Scientist: What surface does the binder cover on our target, a DUF4625 domain-containing protein from a Bacteroidia bacterium? Here are the sequences.

Target: MKYLAVVSFILLMTVVSCKMDPPFLSYSNVTVDITEKNVPENGIINQPVIITAVCSAPNGCWNQLHFVFKERENFKYDLYAVGNYESYGVCPEVLVMKDTLITLIPDVAGKYVITTLISPDTIERDTIVVTAGAR

Starting binder, a 72-residue minibinder: DDDDDDDDIELLKIIIEQNKENIIKMLQELANSGNPGDVQVIMRMFMFIRMFIKLKIKKAIKKIRKEEEEED

The two are predicted to dock like this:
Amino acid sequence: MKYLAVVSFILLMTVVSCKMDPPFLSYSNVTVDITEKNVPENGIINQPVIITAVCSAPNGCWNQLHFVFKERENFKYDLYAVGNYESYGVCPEVLVMKDTLITLIPDVAGKYVITTLISPDTIERDTIVVTAGAR
Amino acid sequence: DDDDDDDDIELLKIIIEQNKENIIKMLQELANSGNPGDVQVIMRMFMFIRMFIKLKIKKAIKKIRKEEEEED
């Protein structure tokens, strides 16, 4: 049991010396950082609340950047950004960016909470206070 | 507070599940060819797992301390 894992790891290290052309690497739906966002503090029933965000990836091997904004349960939303990563071993040194404008039209008064994945070590939370307004 | 940690944990579960196939592919490529893939992508995966584990530990410690206060 224990010796097989150790021996397998050692054997893998002995074959690492083979040199090959870099393989094509492809990963889909990989998170990218959200570098800017604006979440309004207040909203009014049946009026649009506009959330904006910008995401970025560090090089040209990233493509298809887009945002996911989903209601997880009543009044609680998740926000994150994803992209595809494709590489033949060399990634162009160019920043890839995408922005979005998200429209939320609340039909119930209350506190709407947006939980946003900013980066692998940071989650931010924003609260939108939605009221009926002056009537 | 506890609801905020729960919200963070649920989001991280979604992210980790979404990347499950990517993690398997990276491990298979390492085992078959010795190529570890792109270090930046690998590091992102581990950092999400690290954040998830930290939050689960934080929640467990809070539960233990709350139970000790109630028993004393």

Colleague: It covers mostly beta strands and some adjoining loop residues. The target's Y27, Y80, L117, P120 and I123 offer nonpolar surface, with charged residues such as D33, R72 and R125 around them. The binder lays two helices across this face. Every structure and binding outcome here is computed, with no affinity measurements behind it.

Scientist: The starting design is our first parent sequence. In the binder's first helix, E10 rests against the target's R72. Is the E10K candidate worse at binding than the parent?

Colleague: No, they're predicted to be comparable, so the parent stays. The lysine forms a salt bridge with the target's E73 but sits near the like charge of R72, and the effects may cancel.

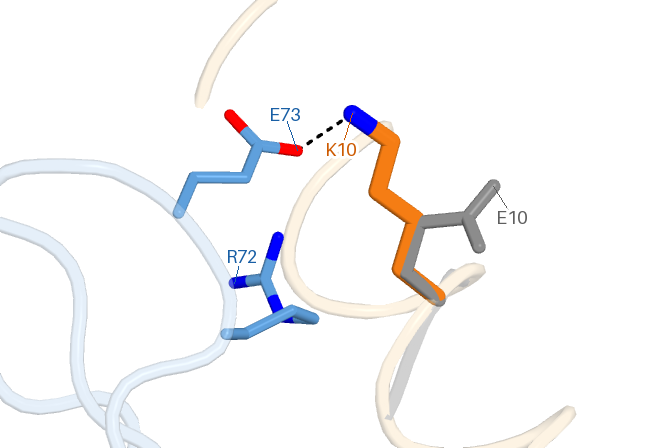
E10K beside the target's R72 and E73, with the old side chain gray, the new one orange and target residues blue. Only one of the repeated predictions is pictured each time, with dashes for its possible hydrogen bonds; the text counts only contacts that most of the models share.

Scientist: M45, in the binder's second helix, only grazes the target's V30. Should I prioritize M45W when choosing binders to make?

Colleague: There's no particular reason to, as predicted binding is about the same. The tryptophan finds no lasting contact with the target, so its bulk apparently goes unused.

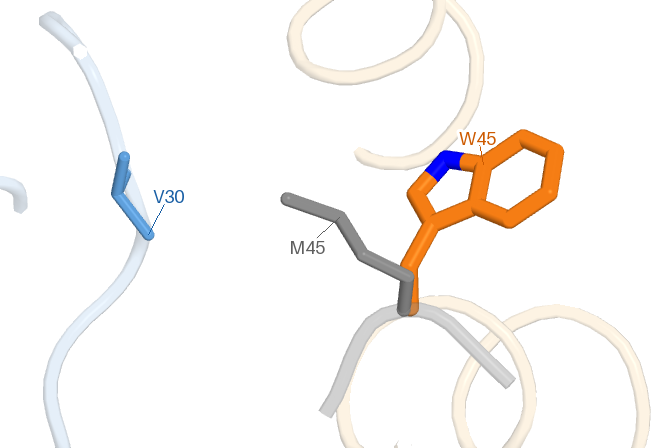
M45W with the target's V30.

Scientist: The binder's Q18, in the first helix, hydrogen-bonds to the target's Y80 and the backbone of N29, and leans on N29 too. Does Q18E gain or lose affinity?

Colleague: Neither, in the predictions. Glutamate keeps the Y80 bond and lets go of N29, suggesting that the N29 contacts are dispensable.

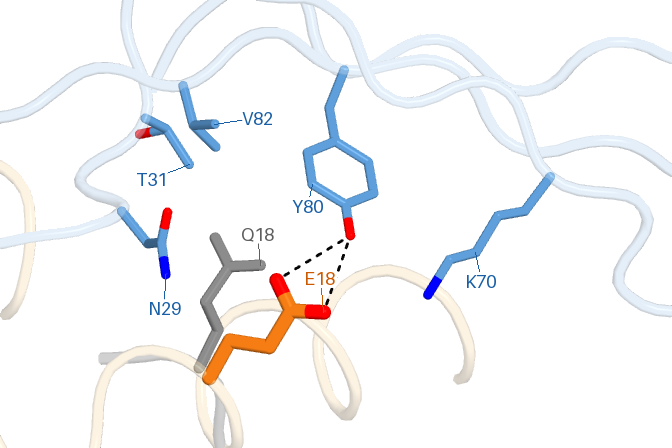
Q18E with the target's N29, T31 and Y80.

Scientist: F48, in the binder's second helix, lies against the target's T31, L117 and P120. We're deciding what to keep, so should F48L bind worse than the parent?

Colleague: No, it's predicted to bind better, and it becomes the parent sequence. Leucine retains L117 and P120 but gives up T31. Elsewhere, the backbone of the binder's G37 gains a hydrogen bond to the target's Y85, while the binder's Q18 releases N29. Perhaps a smaller nonpolar side chain lets the helix settle more comfortably.

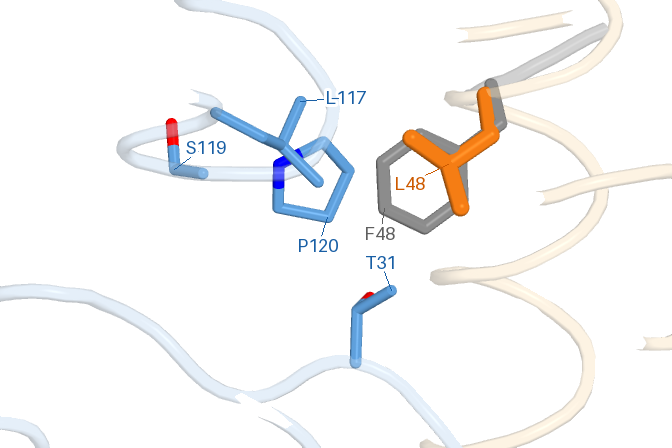
F48L with the target's T31, L117 and P120.

Scientist: In this parent, the binder's Q18 just hydrogen-bonds to the target's Y80. Does Q18Y improve complementarity?

Colleague: No, predicted binding worsens, so we keep glutamine. Tyrosine touches and hydrogen-bonds to the target's N29 but loses the Y80 bond, and the binder's I15 comes off the target's T31. Since glutamate kept that bond and was tolerated, Y80 may be the more useful partner.

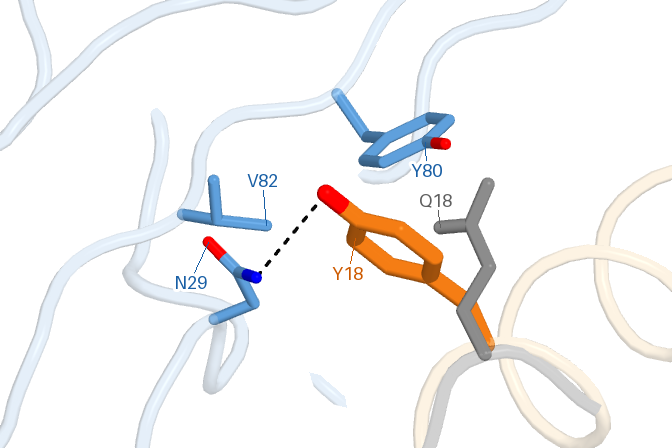
Q18Y with the target's N29, Y80 and V82.

Scientist: Back to the binder's E10, against the target's R72. Does E10G affect binding?

Colleague: It doesn't appear to in the predictions. Glycine hardly reaches R72, and the binder's D7 trades its salt bridge there for a backbone hydrogen bond, while the binder's I14 moves against R72. With lysine also tolerated, position 10 seems to contribute little.

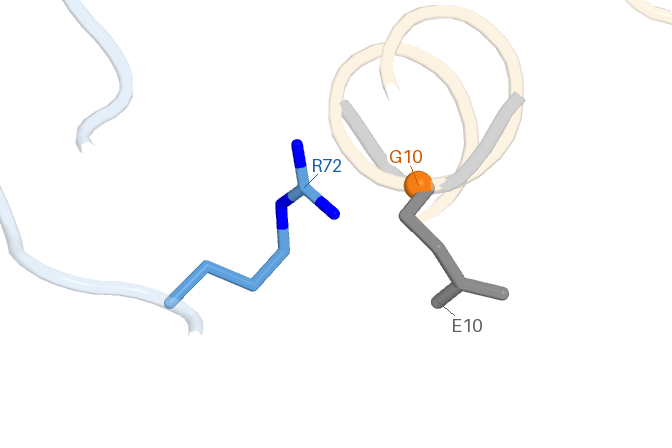
E10G with the target's R72.

Scientist: The binder's D7, early in the first helix, touches and forms salt bridges with the target's R72 and K76. Is D7W worse at binding than the parent?

Colleague: No, they're computed to be comparable. Tryptophan spreads over the target's R72, E73, K76, D78 and T115, with hydrogen bonds to D78 and T115. But the salt bridges go, and the binder's L11 loses the target's T115 and L117, so this looks like an even trade.

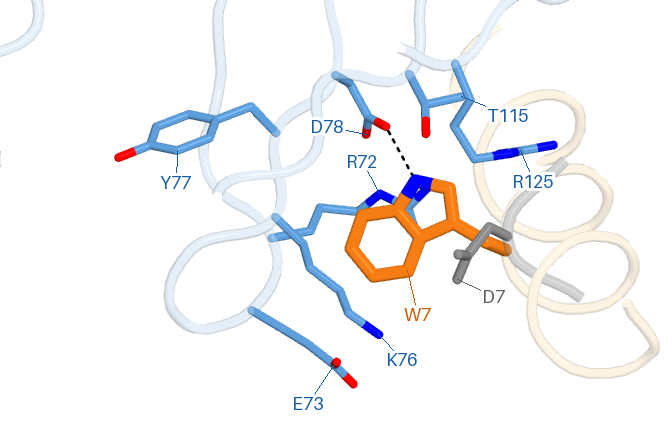
D7W, with the old binder laid onto the new pose, near the target's R72, K76, D78 and T115.

Scientist: The binder's L11, also in the first helix, nestles among the target's D78, Y80, T115 and L117. Should I prioritize L11A?

Colleague: No, deprioritize it, because predicted binding falls sharply. Alanine reaches only T115, and the binder's I15 loses the target's T31. A methyl group is probably too small to fill the space leucine occupies.

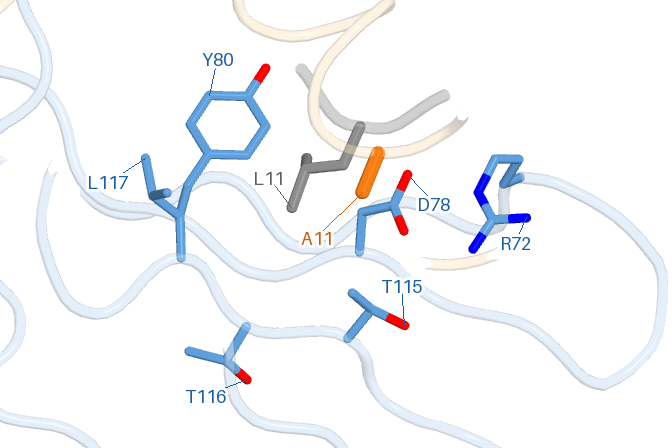
L11A with the target's D78, Y80, T115 and L117.

Scientist: Take the binder's D7 again, paired with the target's R72 and K76. Does D7Y gain or lose affinity?

Colleague: Neither, as modelled affinity is about the same. Tyrosine covers the same patch as tryptophan and hydrogen-bonds to the target's D78, again at the expense of the salt bridges and some of the binder's L11 contacts. More contact at one position need not improve the whole interface.

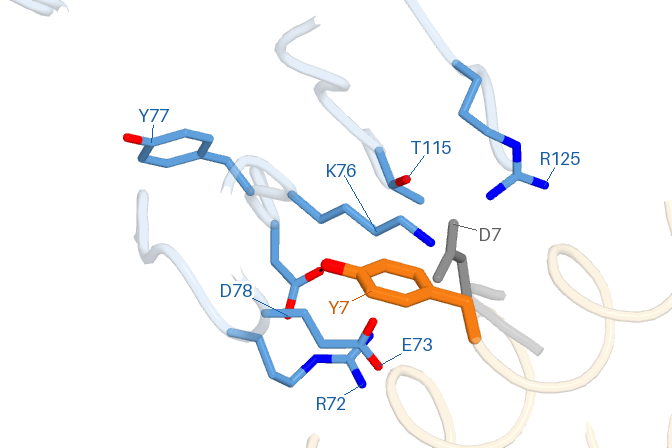
D7Y with the target's R72, K76, D78 and T115.

Scientist: M26, late in the binder's first helix, sits against the target's Y27. Should we expect M26W to bind worse than the parent?

Colleague: No, it's expected to bind about as well. Tryptophan only brushes Y27, and the binder's E29 and D38 come off the target's L25. Those contacts seem to carry little weight, and we keep methionine.

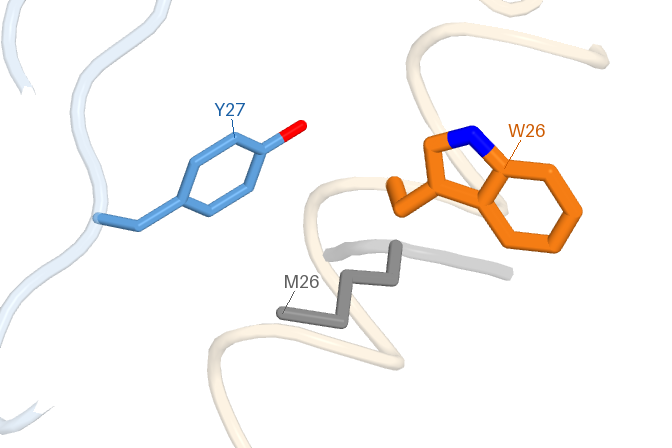
M26W with the target's Y27.

Scientist: R44, in the binder's second helix, has a salt bridge with the target's D33, a hydrogen bond to the backbone of T31, and contacts with V32 and P120. Does R44F improve complementarity?

Colleague: No, predicted binding worsens. Phenylalanine lies against the target's Y27, V30, W62 and Y85 instead. That nonpolar contact apparently cannot repay the loss of arginine's polar interactions.

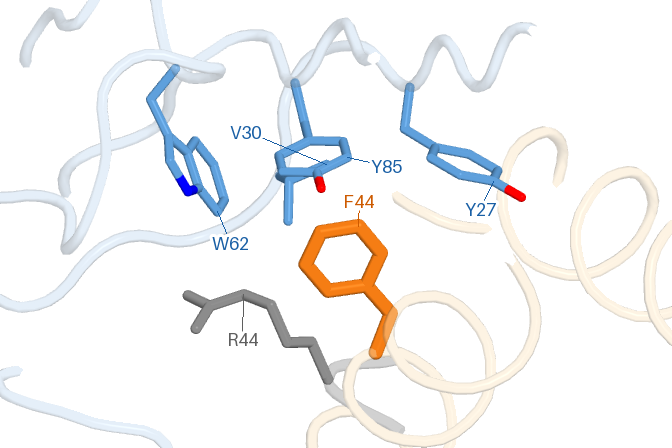
R44F, with the old binder laid onto the new pose, near the target's Y27, V30, W62 and Y85.

Scientist: The binder's L48 touches the target's L117 and P120. Does L48Q affect binding?

Colleague: It seems to: predicted binding weakens greatly. Glutamine keeps P120 and hydrogen-bonds to the target's T31, but leaves L117, and the binder's I15 loses the target's Y80. An amide is probably a poor match for this greasy spot, even with a bonding partner.

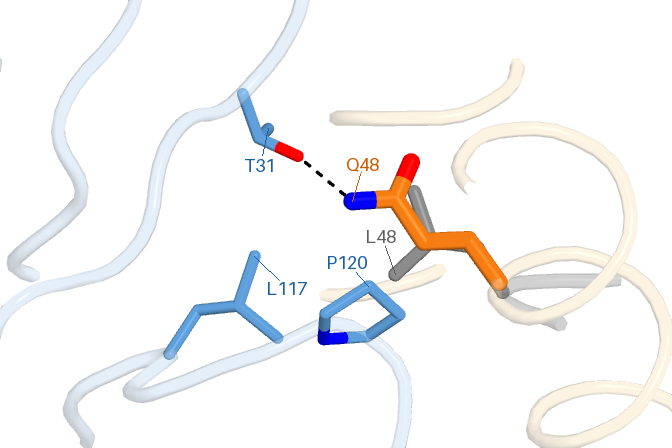
L48Q with the target's T31, L117 and P120.

Scientist: What about L11H, replacing the binder leucine that meets the target's D78, Y80, T115 and L117? Is it worse than the parent?

Colleague: Yes, it's predicted to be far worse. Histidine hydrogen-bonds to D78 and the backbone of L117, yet loses Y80, and the binder's I15 again leaves the target's T31. Leucine's shape and nonpolar character seem to matter more than added hydrogen bonds.

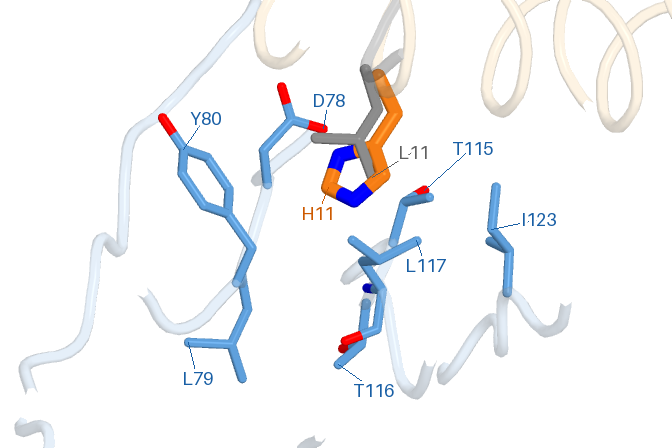
L11H with the target's D78, Y80, T115 and L117.

Scientist: The binder's R44 engages the target's T31, V32, D33 and P120. Should I prioritize R44P?

Colleague: No, deprioritize it, since computed binding drops steeply. The binder shifts on the target, and proline ends up against the target's Y27 and Y85. Besides losing arginine's polar bonds, proline lacks the backbone NH that a helix uses, which may explain why it fares worse than phenylalanine.

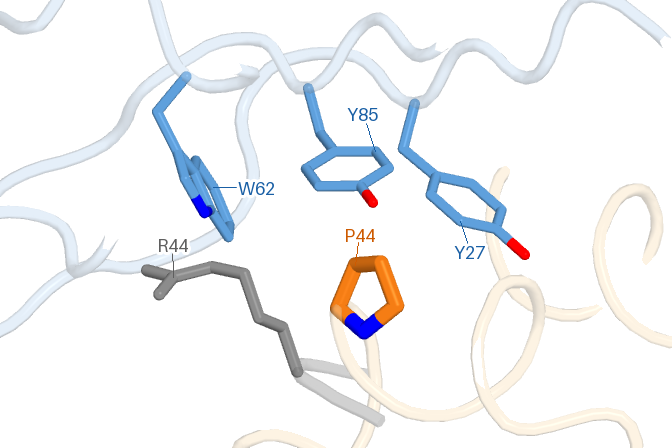
R44P, with the old binder laid onto the new pose, near the target's Y27, W62 and Y85.

Scientist: The binder's E29, near the end of the first helix, touches the target's L25. Does E29G gain or lose affinity?

Colleague: Neither, as predicted affinity barely moves. Glycine has no persistent target contact and the other contacts hold, so this side chain looks dispensable.

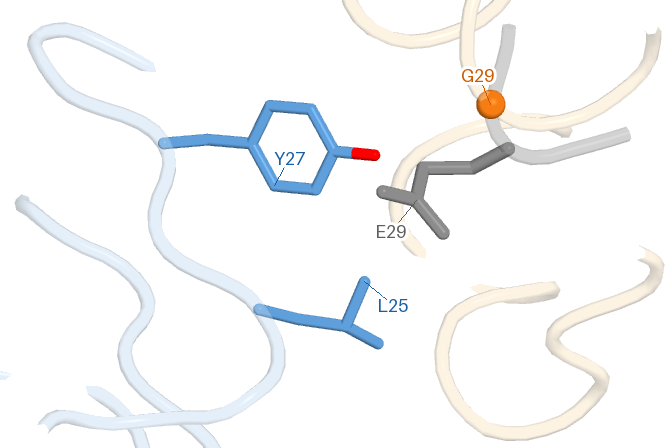
E29G with the target's L25 and Y27.

Scientist: Next is L48E, where the binder's leucine meets the target's L117 and P120. Should this candidate bind worse than the parent?

Colleague: Yes, far worse by prediction. Like glutamine, glutamate hydrogen-bonds to the target's T31 and abandons L117, while the binder's I15 loses the target's Y80. Since the neutral amide also suffers, polarity looks like the problem, more than charge alone.

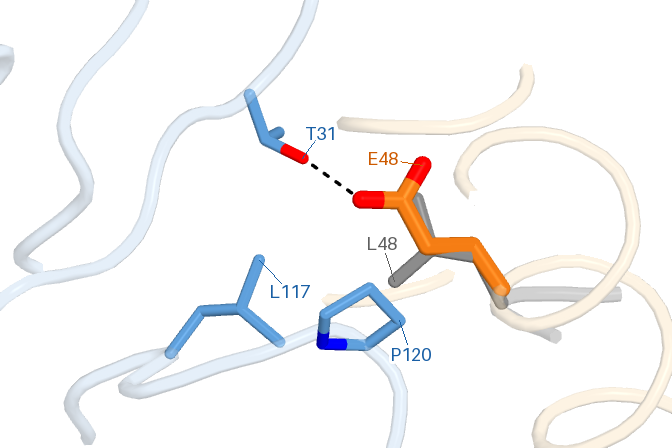
L48E with the target's T31, L117 and P120.

Scientist: Does R44E improve complementarity? It reverses the charge of the binder arginine that bonds to the target's D33 and T31 backbone.

Colleague: No, modelled binding worsens. Glutamate touches only the target's P120. It can neither pair with the acidic D33 nor donate a hydrogen bond to the backbone. Every replacement here loses both interactions, which suggests they are arginine's main contribution.

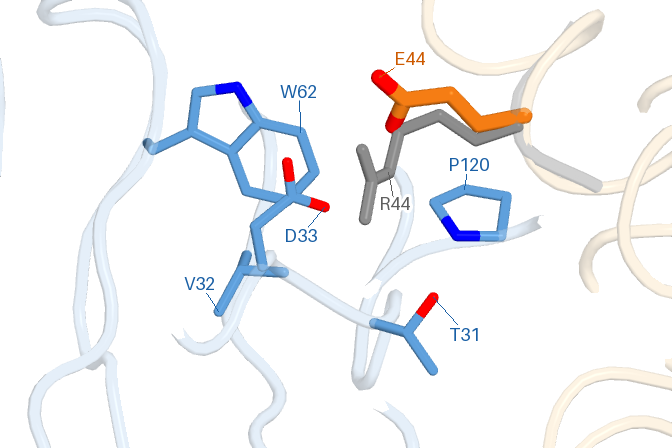
R44E with the target's T31, D33 and P120.

Scientist: G37, at the start of the binder's second helix, hydrogen-bonds through its backbone to the target's Y85. Does G37E affect binding?

Colleague: It seems to: predicted binding improves, and this candidate becomes the parent sequence. The backbone bond survives, and the new side chain rests on C91 in a target loop. That added contact may help, as may glutamate's greater helix preference. No salt bridge appears, so I can't credit the charge.

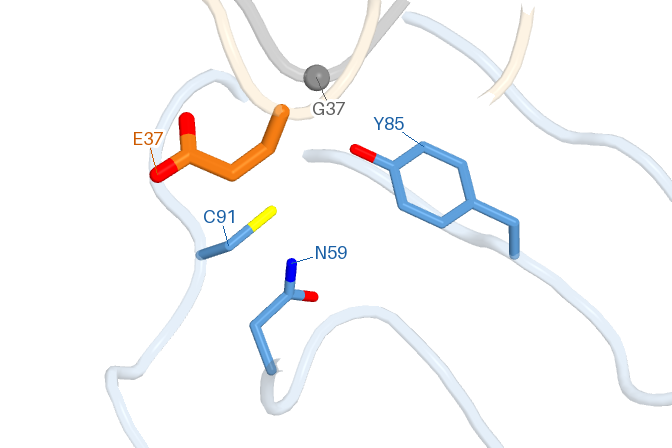
G37E with the target's N59, Y85 and C91.

Scientist: The binder's L11 still sits among the target's D78, Y80, T115 and L117. Is L11R worse at binding than this parent?

Colleague: Yes, it's predicted to be much worse, so leucine stays. Arginine forms a salt bridge with D78 but loses Y80 and L117, and the binder's I15 comes off the target's T31. As with alanine and histidine, the likely cost is disrupted nonpolar packing.

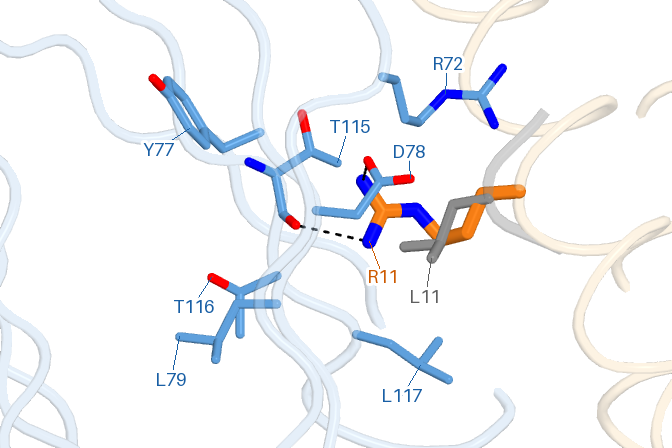
L11R with the target's D78, T115 and L117.

Scientist: Which design comes out best overall?

Colleague: The one carrying F48L and G37E, which is predicted to bind far better than the start, with a confidently modelled interface.

Its sequence is: DDDDDDDDIELLKIIIEQNKENIIKMLQELANSGNPEDVQVIMRMFMLIRMFIKLKIKKAIKKIRKEEEEED

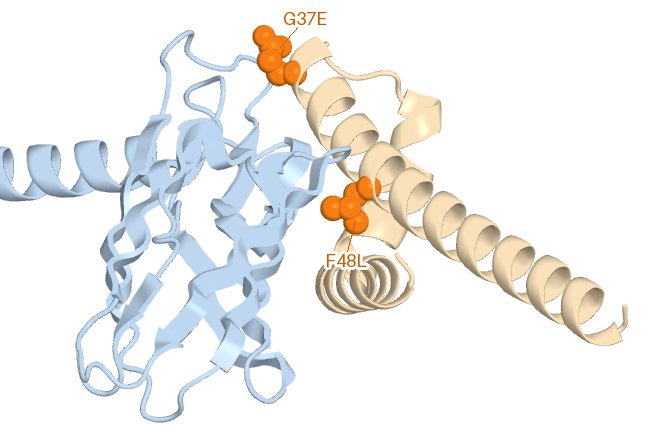
The whole final complex, with the target pale blue, the binder pale orange and the side chains that differ from the start as orange spheres.

Scientist: So what does this target want from a binder?

Colleague: The predictions favor leucine at binder position 11, against the target's Y80 and L117, and arginine at 44, reaching the target's D33 and T31 backbone. At 48 they favor leucine over phenylalanine and strongly over polar residues, although L48 shows no steady target contact in the final model, so direct packing may not be the whole explanation. They also favor glutamate over glycine at 37, beside the target's C91, and at 18 a side chain that hydrogen-bonds to the target's Y80.

Binder positions 7, 10, 26, 29 and 45 tolerate the swaps tried, with no predicted gain. The changes to avoid are shrinking position 11, putting polar or charged residues at 11 or 48, tyrosine at 18, and replacing R44, especially with proline. On this surface, the predictions don't reward a new hydrogen bond or salt bridge that comes at the cost of the central nonpolar packing.